Student: The target is chalcone-flavanone isomerase from Planctomycetota.

Target sequence: MLRRVLLCFFMFASIASTVHAEMGSQLKIGEQVLQLNGAGVRTKTFVQIYESGLYLQTPTQNAKAVLDGDELMAIRVRITSGFVNRASLVASLQEGLAQSTNGKPETLARETEQLQQALRDEVKKNDVFDFVYVPNKGLHVLKNGKVQGMIPGLAFKQALFGVWLSDSPVDKELRQAMLAGKHSSY

Starting minibinder: QDLNERLDRAEFRREFEAFLRANGISLSYADRFANSLFDLIDGDHTGTVTRGKLLEAFRQFLEWHRRRQQ

In silico complex, binder last:
């Protein structure tokens, strides 16, 4: 059951009933279990386009430790708007990669093409993408639990996770929410 | 009303302005808002959006605006 004990206290603060983070507290990768470090919502104009969450073995608020870490971790993205399609998702990620590479996305052009191939299928509301970094291997892209591709190397993981977690993130409030670190209340 | 009809940015802005007037809504920076909304729903960057997408965006805008009035 969800945490209904807090429902009355925050019902008025959460009046926007179309907005809610449905990030599970855990994410299983094989035998390993990752914990939700924090989650938030990405908004464009008035529209909430997706929610995203950072999953780690050990909670942290330290963005650099996450970006530089060669250890198992994931970012989950759930599409929350019917206005998002494949082209807009890819374009948003490419724009974010331009920012996270300090305006030099060409340094990871091959890996970016691999990401586009992993995101080749139609994108719809409620689709769930998991960007899973496996240490010493690379970034696995899952769509609704099914592997779509793997992009090798820590450098691309740093750049892709940097879309959300770098010093020039797509959304500063979302970055802060994903780096919450250890909070168990929703 | 043809939901597959395509509208360019200028047509979308005119529709949004007319929609705001019809609903008695005054919105600061309405042109910037309309452009941002057009860009959001024109995800394929074709330069046009369907009337169906326009209507869905306007419906969601009304719901959002109404909640802010409370």
């Amino acid at each position: 059951m969800l945490r209904r004990v807090l429902l009355c206290f925050f019902m008025f603060a959460s009046i926007a009933s179309t907005v809610h983070a449905e990030m599970g507290s855990q994410l299983k990768i094989g035998e390993q279990v990752l914990q939700l470090n924090g989650a938030g919502v990405r908004t464009k104009t008035f529209v909430q386009i997706y929610e995203s969450g950072l999953y780690l073995q050990t909670p942290t608020q330290n963005a650099k430790a996450v970006l530089d870490g060669d250890e198992l971790m994931a970012i989950r993205v759930r599409i929350t708007s019917g206005f998002v399609n494949r082209a807009s998702l890819v374009a948003s990620l490419q724009e974010g990669l331009a920012q996270s590479t300090n305006g030099k996305p060409e340094t990871l052009a091959r890996e970016t093409e691999q990401l586009q191939q992993a995101l080749r299928d139609e994108v719809k509301k409620n689709d769930v993408f998991d960007f899973v970094y496996v240490p010493n291997k690379g970034l696995h892209v899952l769509k609704n639990g099914k592997v779509q591709g793997m992009i090798p190397g820590l450098a691309f993981k740093q750049a892709l996770f940097g879309v959300w977690l770098s010093d020039s993130p797509v959304d500063k409030e979302l970055r802060q929410a994903m780096l919450a670190g250890k909070h168990s209340s929703y | 009303q043809d939901l597959n009809e395509r509208l360019d940015r200028a047509e979308f802005r005119r529709e949004f302005e007319a929609f705001l007037r019809a609903n008695g809504i005054s919105l600061s920076y309405a042109d910037r808002f309309a452009n941002s909304l057009f860009d959001l729903i024109d995800g394929d960057h074709t330069g046009t959006v369907t009337r169906g997408k326009l209507l869905e965006a306007f419906r969601q805008f009304l719901e959002w605006h109404r909640r802010r009035q409370q």

Tutor: All structures and binding outcomes here are computational estimates, and none has been measured.

Student: The first round makes the binder replacements E56Y and A57L. What happens?

Tutor: The pair comes out far behind the start in the prediction. Both original residues, in helix 3, rest against the target's F83, and afterward no reliable pose emerges. The larger side chains may crowd that ring, though their effects can't be separated.

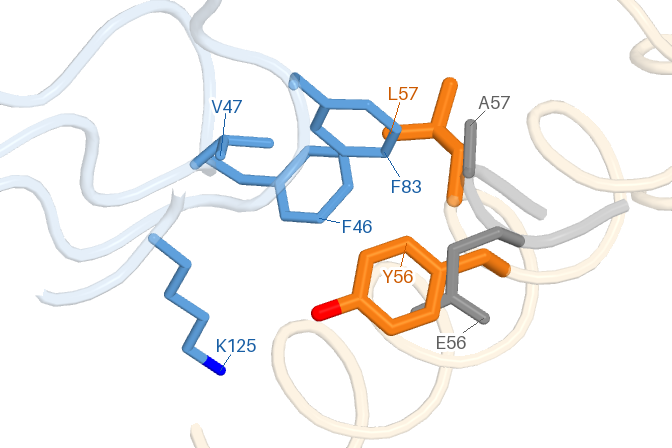
A57L and E56Y near the target's F46, V47, F83 and K125, with old side chains gray, new ones orange and target residues blue. Dashes in these pictures mark polar contacts in a single prediction; some don't hold up in repeat predictions, and the text doesn't count them.

Student: What about L37A with D44N?

Tutor: This comes out ahead and becomes the working design. In helix 2, the smaller A37 still meets the target's F46, while in the following loop, neutral N44 keeps aspartate's hydrogen bond to the target's N85. The binder gains contact with T45 and I49, although its L40 leaves the target's K44 and its Q60 leaves F83. Helix 2 may settle differently, but neither replacement can take sole credit.

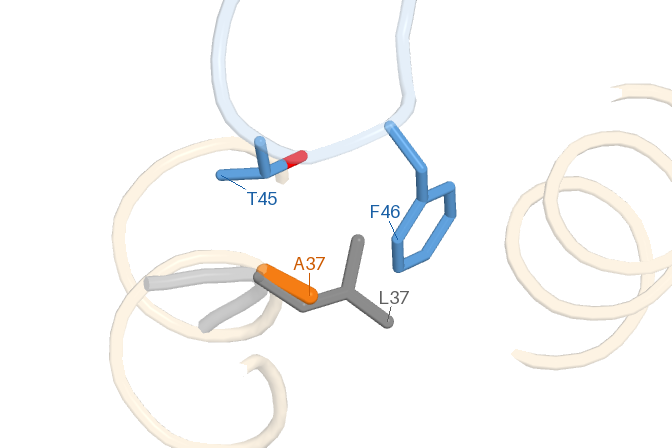
L37A beside the target's T45 and F46.

Student: And S36H with E56D?

Tutor: The prediction puts them far behind, with no trustworthy pose. Previously S36, in helix 2, lay against the target's T45, and E56 against its F83. Histidine might be too bulky there, or aspartate too short.

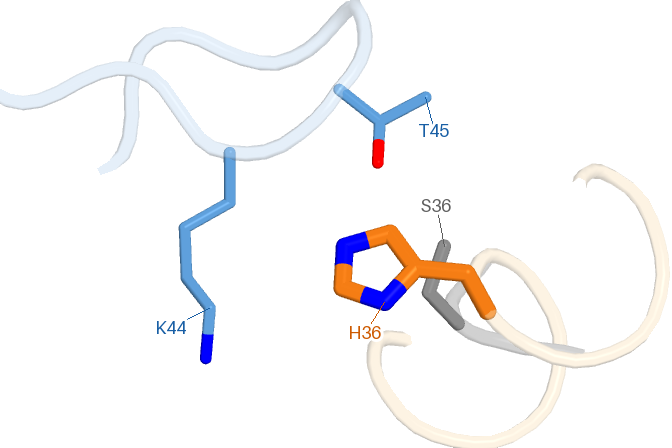
S36H beside the target's K44 and T45.

Student: How does F33L fare?

Tutor: It falls behind the working design. In helix 2, F33 covers the target's T45 and F46, which leucine only grazes. The binder's Q60 also shifts from F46 to V47 and hydrogen bonds to the Q48 backbone. That apparently doesn't make up for losing the broad aromatic face.

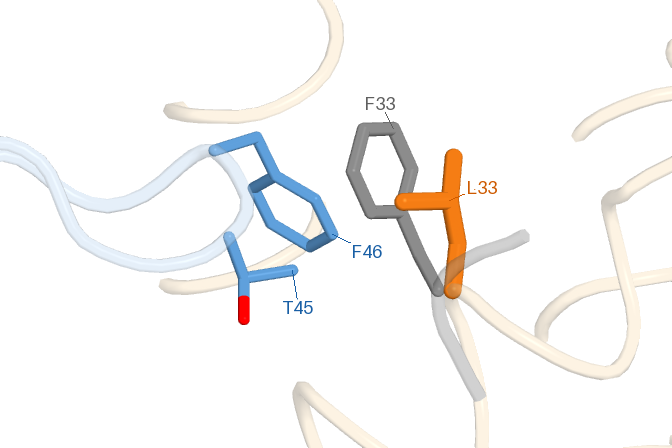
F33L beside the target's T45 and F46.

Student: What do K53R, A57G and F58E do in helix 3?

Tutor: Together they come out ahead, and all carry forward. Arginine lies against the target's F83, as lysine did. Glycine only brushes F46 and F83, whereas alanine sat against F83, and position 58 has no consistent target contact either way. The binder's Q60 adds V47, but these small shifts don't clearly explain the gain.

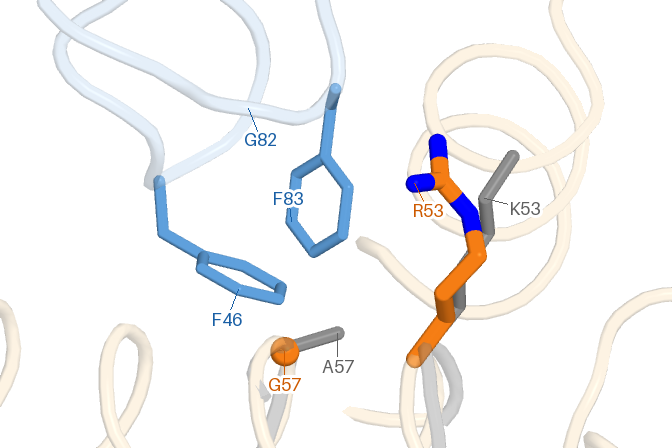
A57G and K53R near the target's F46, G82 and F83.

Student: Suppose G57A restores the alanine?

Tutor: It comes out about level, so glycine stays. The methyl group meets the target's F46 and F83 more fully, the binder's F16 reaches F46, and R53 hydrogen bonds to the target's G82 backbone. These additions bring no predicted advantage, but the tie suggests that the previous gain came from K53R, F58E or both.

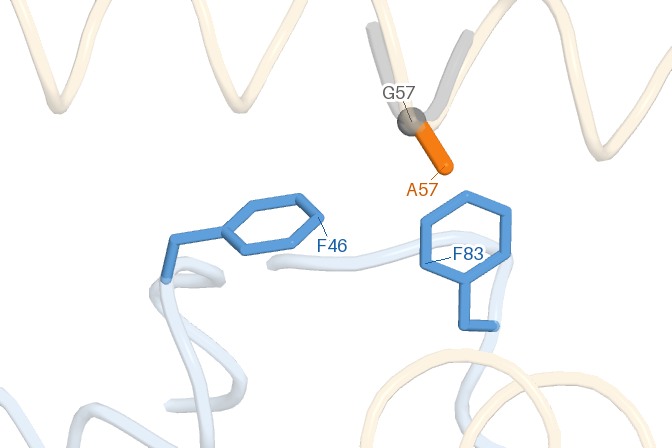
G57A beside the target's F46 and F83.

Student: What about N44K in the binder's loop?

Tutor: That leaves the design behind in the prediction. Asparagine's hydrogen bond to the target's N85 gives way to a glancing contact. Both aspartate and asparagine make that bond, so lysine is probably too long and flexible to place its polar end there.

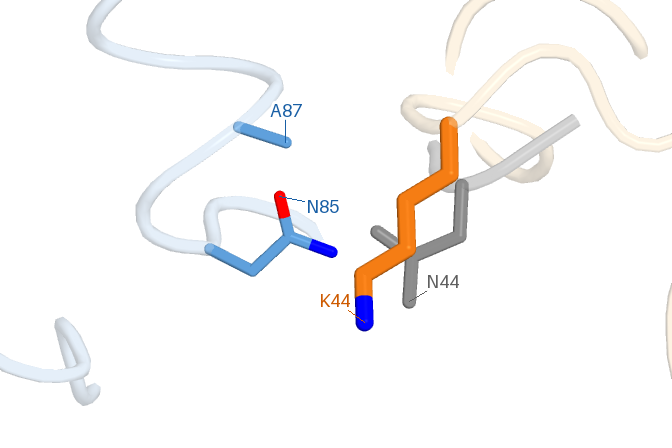
N44K near the target's N85 and A87.

Student: How about S36T, R53I and G57L together?

Tutor: They land far behind. T36 scarcely reaches the target's T45, I53 keeps contact with F83, and L57 presses against F46 and F83. Although Q60 gains F83, the binder's A37 loses F46, L40 loses F83, and N44 loses its bond to N85. Leucine may wedge the surfaces apart, but it isn't tested alone.

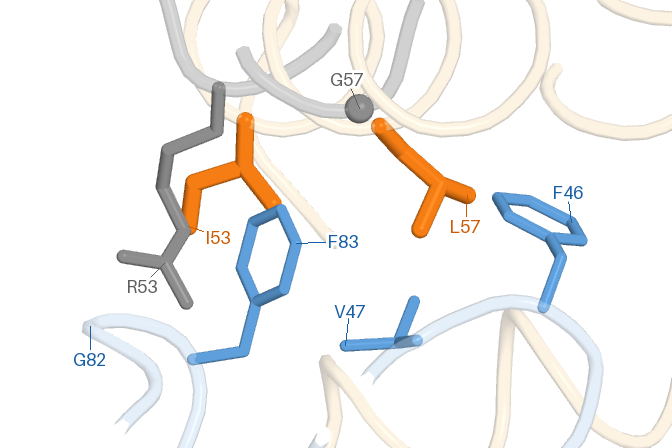
G57L and R53I near the target's F46, V47, G82 and F83.

Student: And Q60I, in helix 3?

Tutor: Isoleucine comes out ahead and joins the working design. It keeps glutamine's contacts with the target's F46 and V47 and adds F83, while the binder's R53 gains a hydrogen bond to the G82 backbone. A compact hydrocarbon likely suits this nonpolar patch better than a polar amide does.

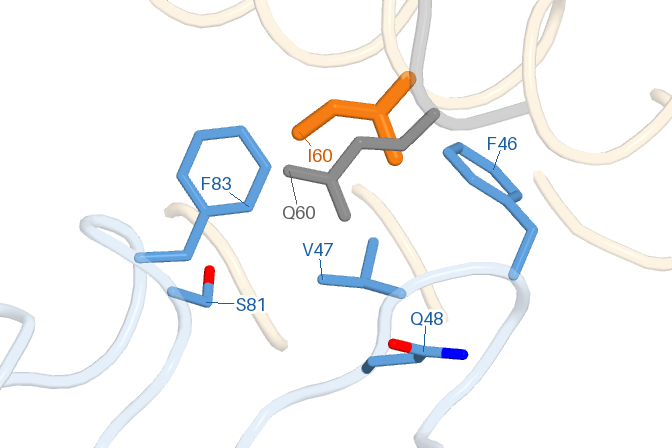
Q60I near the target's F46, V47, Q48, S81 and F83.

Student: Where does L40E place?

Tutor: Far behind, without a dependable predicted pose. From helix 2, leucine nestles among the target's V47, I49 and F83. Glutamate would bring a charge into that oily patch, where shedding its water is probably too costly.

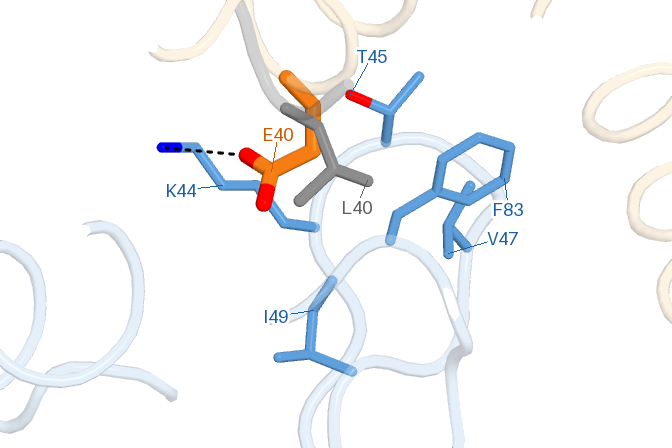
L40E near the target's K44, T45, V47, I49 and F83.

Student: What if L40Y is paired with E56I?

Tutor: That also trails by a wide margin. Y40 keeps the target's I49 and F83 but trades V47 for K44, and I56 stays against F83. The binder's R53 switches its backbone bond from G82 to F83, while A37 loses F46 and N44 loses its bond to N85. Tyrosine's bulk may displace helix 2, though E56I could contribute.

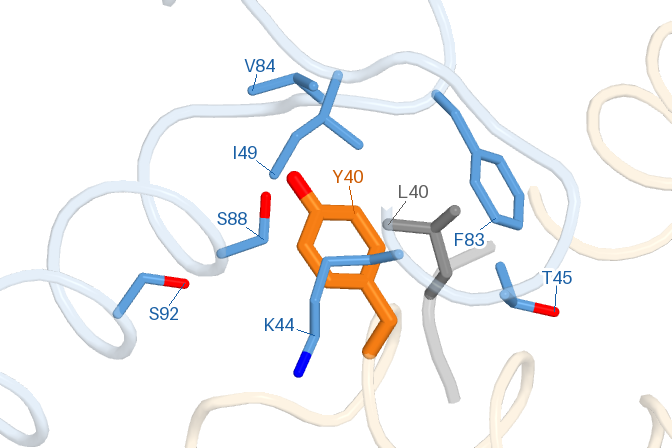
L40Y near the target's K44, T45, I49, F83, V84, S88 and S92.

Student: What does I60Y do?

Tutor: It comes out behind. Tyrosine touches the target's F46, V47 and F83 just as isoleucine does, and the binder's F16 gains F46. The contacts don't explain the drop, though a large ring with a hydroxyl may fit less comfortably.

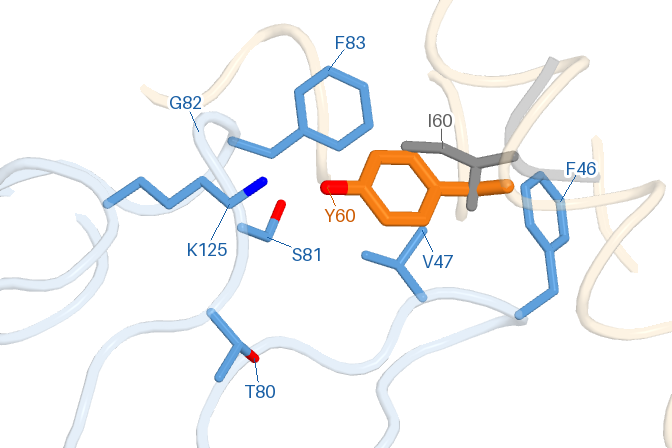
I60Y near the target's F46, V47, T80, S81, G82, F83 and K125.

Student: And the combination A37L, R53K and I60K?

Tutor: The prediction places it behind, yet each position keeps its target partners. L37 meets F46, K53 meets F83 and bonds to the G82 backbone, and K60 meets F46, V47 and F83. A charge at 60 may suit those nonpolar neighbors poorly, but the cause remains unresolved.

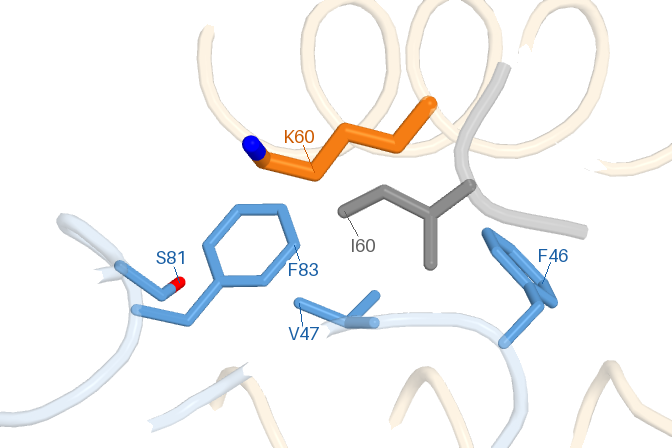
I60K near the target's F46, V47, S81 and F83.

Student: How does G57Y turn out?

Tutor: It finishes far behind. Tyrosine reaches the target's F46, V47 and F83, much more than glycine does, but the binder's A37 loses F46, L40 loses I49, and I60 loses V47. This lone replacement supports the idea that bulk at 57 pushes its neighbors off the target.

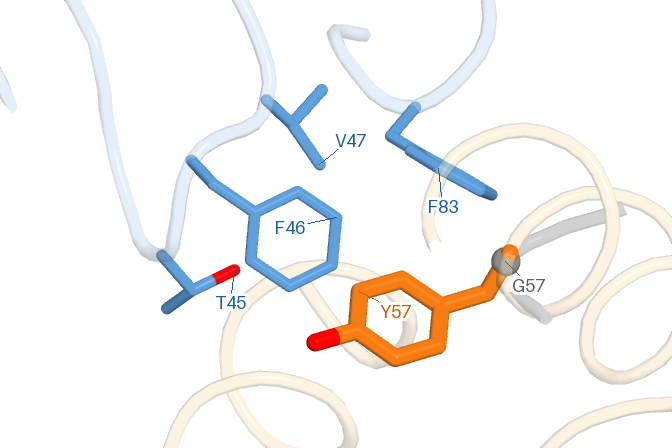
G57Y near the target's T45, F46, V47 and F83.

Student: What about F16L, I41L and G57V?

Tutor: Together they come out behind. In helix 1, L16 loses phenylalanine's faint touch on the target's F46. In helix 2, L41 keeps isoleucine's contact with F83. V57 fills in against both rings, while the binder's A37 loses F46 and I60 loses V47. That resembles the crowding with tyrosine, though valine may not be solely responsible.

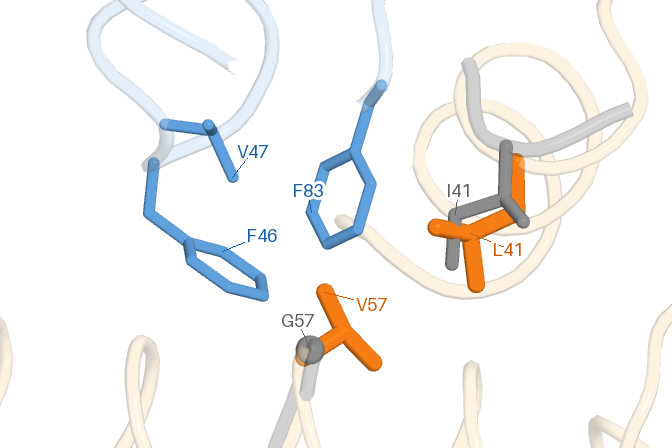
G57V and I41L near the target's F46, V47 and F83.

Student: And F33L with G43S and F61Y?

Tutor: This set ends up behind in the prediction. In the binder's loop, G43 only skims the target's N85, A87 and S88, whereas serine hydrogen bonds to N85 and the F83 backbone. In helix 3, Y61 keeps phenylalanine's contact with F46, which F16 now also meets. However, L33 keeps only F46 and loses T45, L40 loses I49 and F83, and R53 loses its G82 bond. F33L has already fallen behind alone, so the other two replacements are hard to judge.

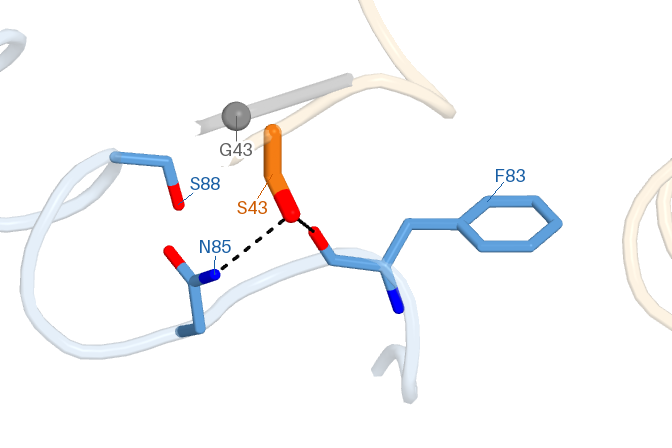
G43S near the target's F83, N85 and S88.

Student: Which design is best overall?

Tutor: The working design from round nine, carrying L37A, D44N, K53R, A57G, F58E and Q60I. It comes out far ahead of the start, with a confidently predicted interface.

Final sequence: QDLNERLDRAEFRREFEAFLRANGISLSYADRFANSAFDLIDGNHTGTVTRGRLLEGERIFLEWHRRRQQ

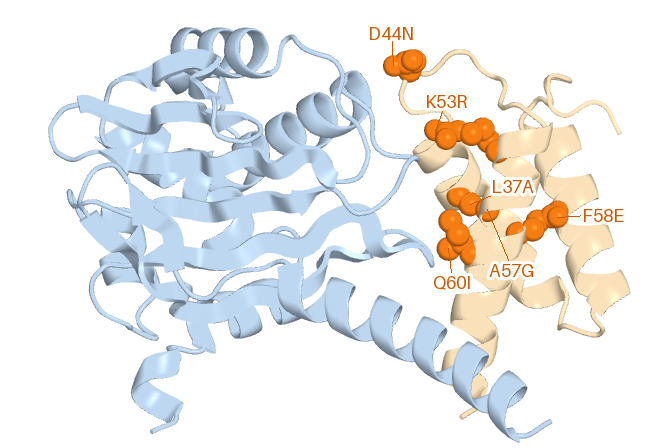
The final complex, with the target pale blue, the binder pale orange and side chains that differ from the start as orange spheres.

Student: So what does this target want from a binder?

Tutor: The predictions favor a close nonpolar fit around its loop residues F46 and F83. The binder surrounds F46 with aromatic F33, F61 and W64 and small A37, and meets F83 with I41, R53 and E56. Medium-sized hydrophobic side chains extend the fit onto the target's strands, with L40 spanning V47, I49 and F83, and I60 spanning F46, V47 and F83. Position 57 does best with glycine or alanine.

At the edges, the predictions favor a short polar residue at 44 to bond with the target's N85, and R53 supplies a bond to the G82 backbone. Evidence for A37, R53 and E56 comes only from combined replacements, and F61 and W64 are never changed alone.

They disfavor a negative charge at 40, bulk at 57, tyrosine at 60, lysine at 44 and shrinking F33 to leucine. Above all, avoid gaining contact at one position by displacing its neighbors.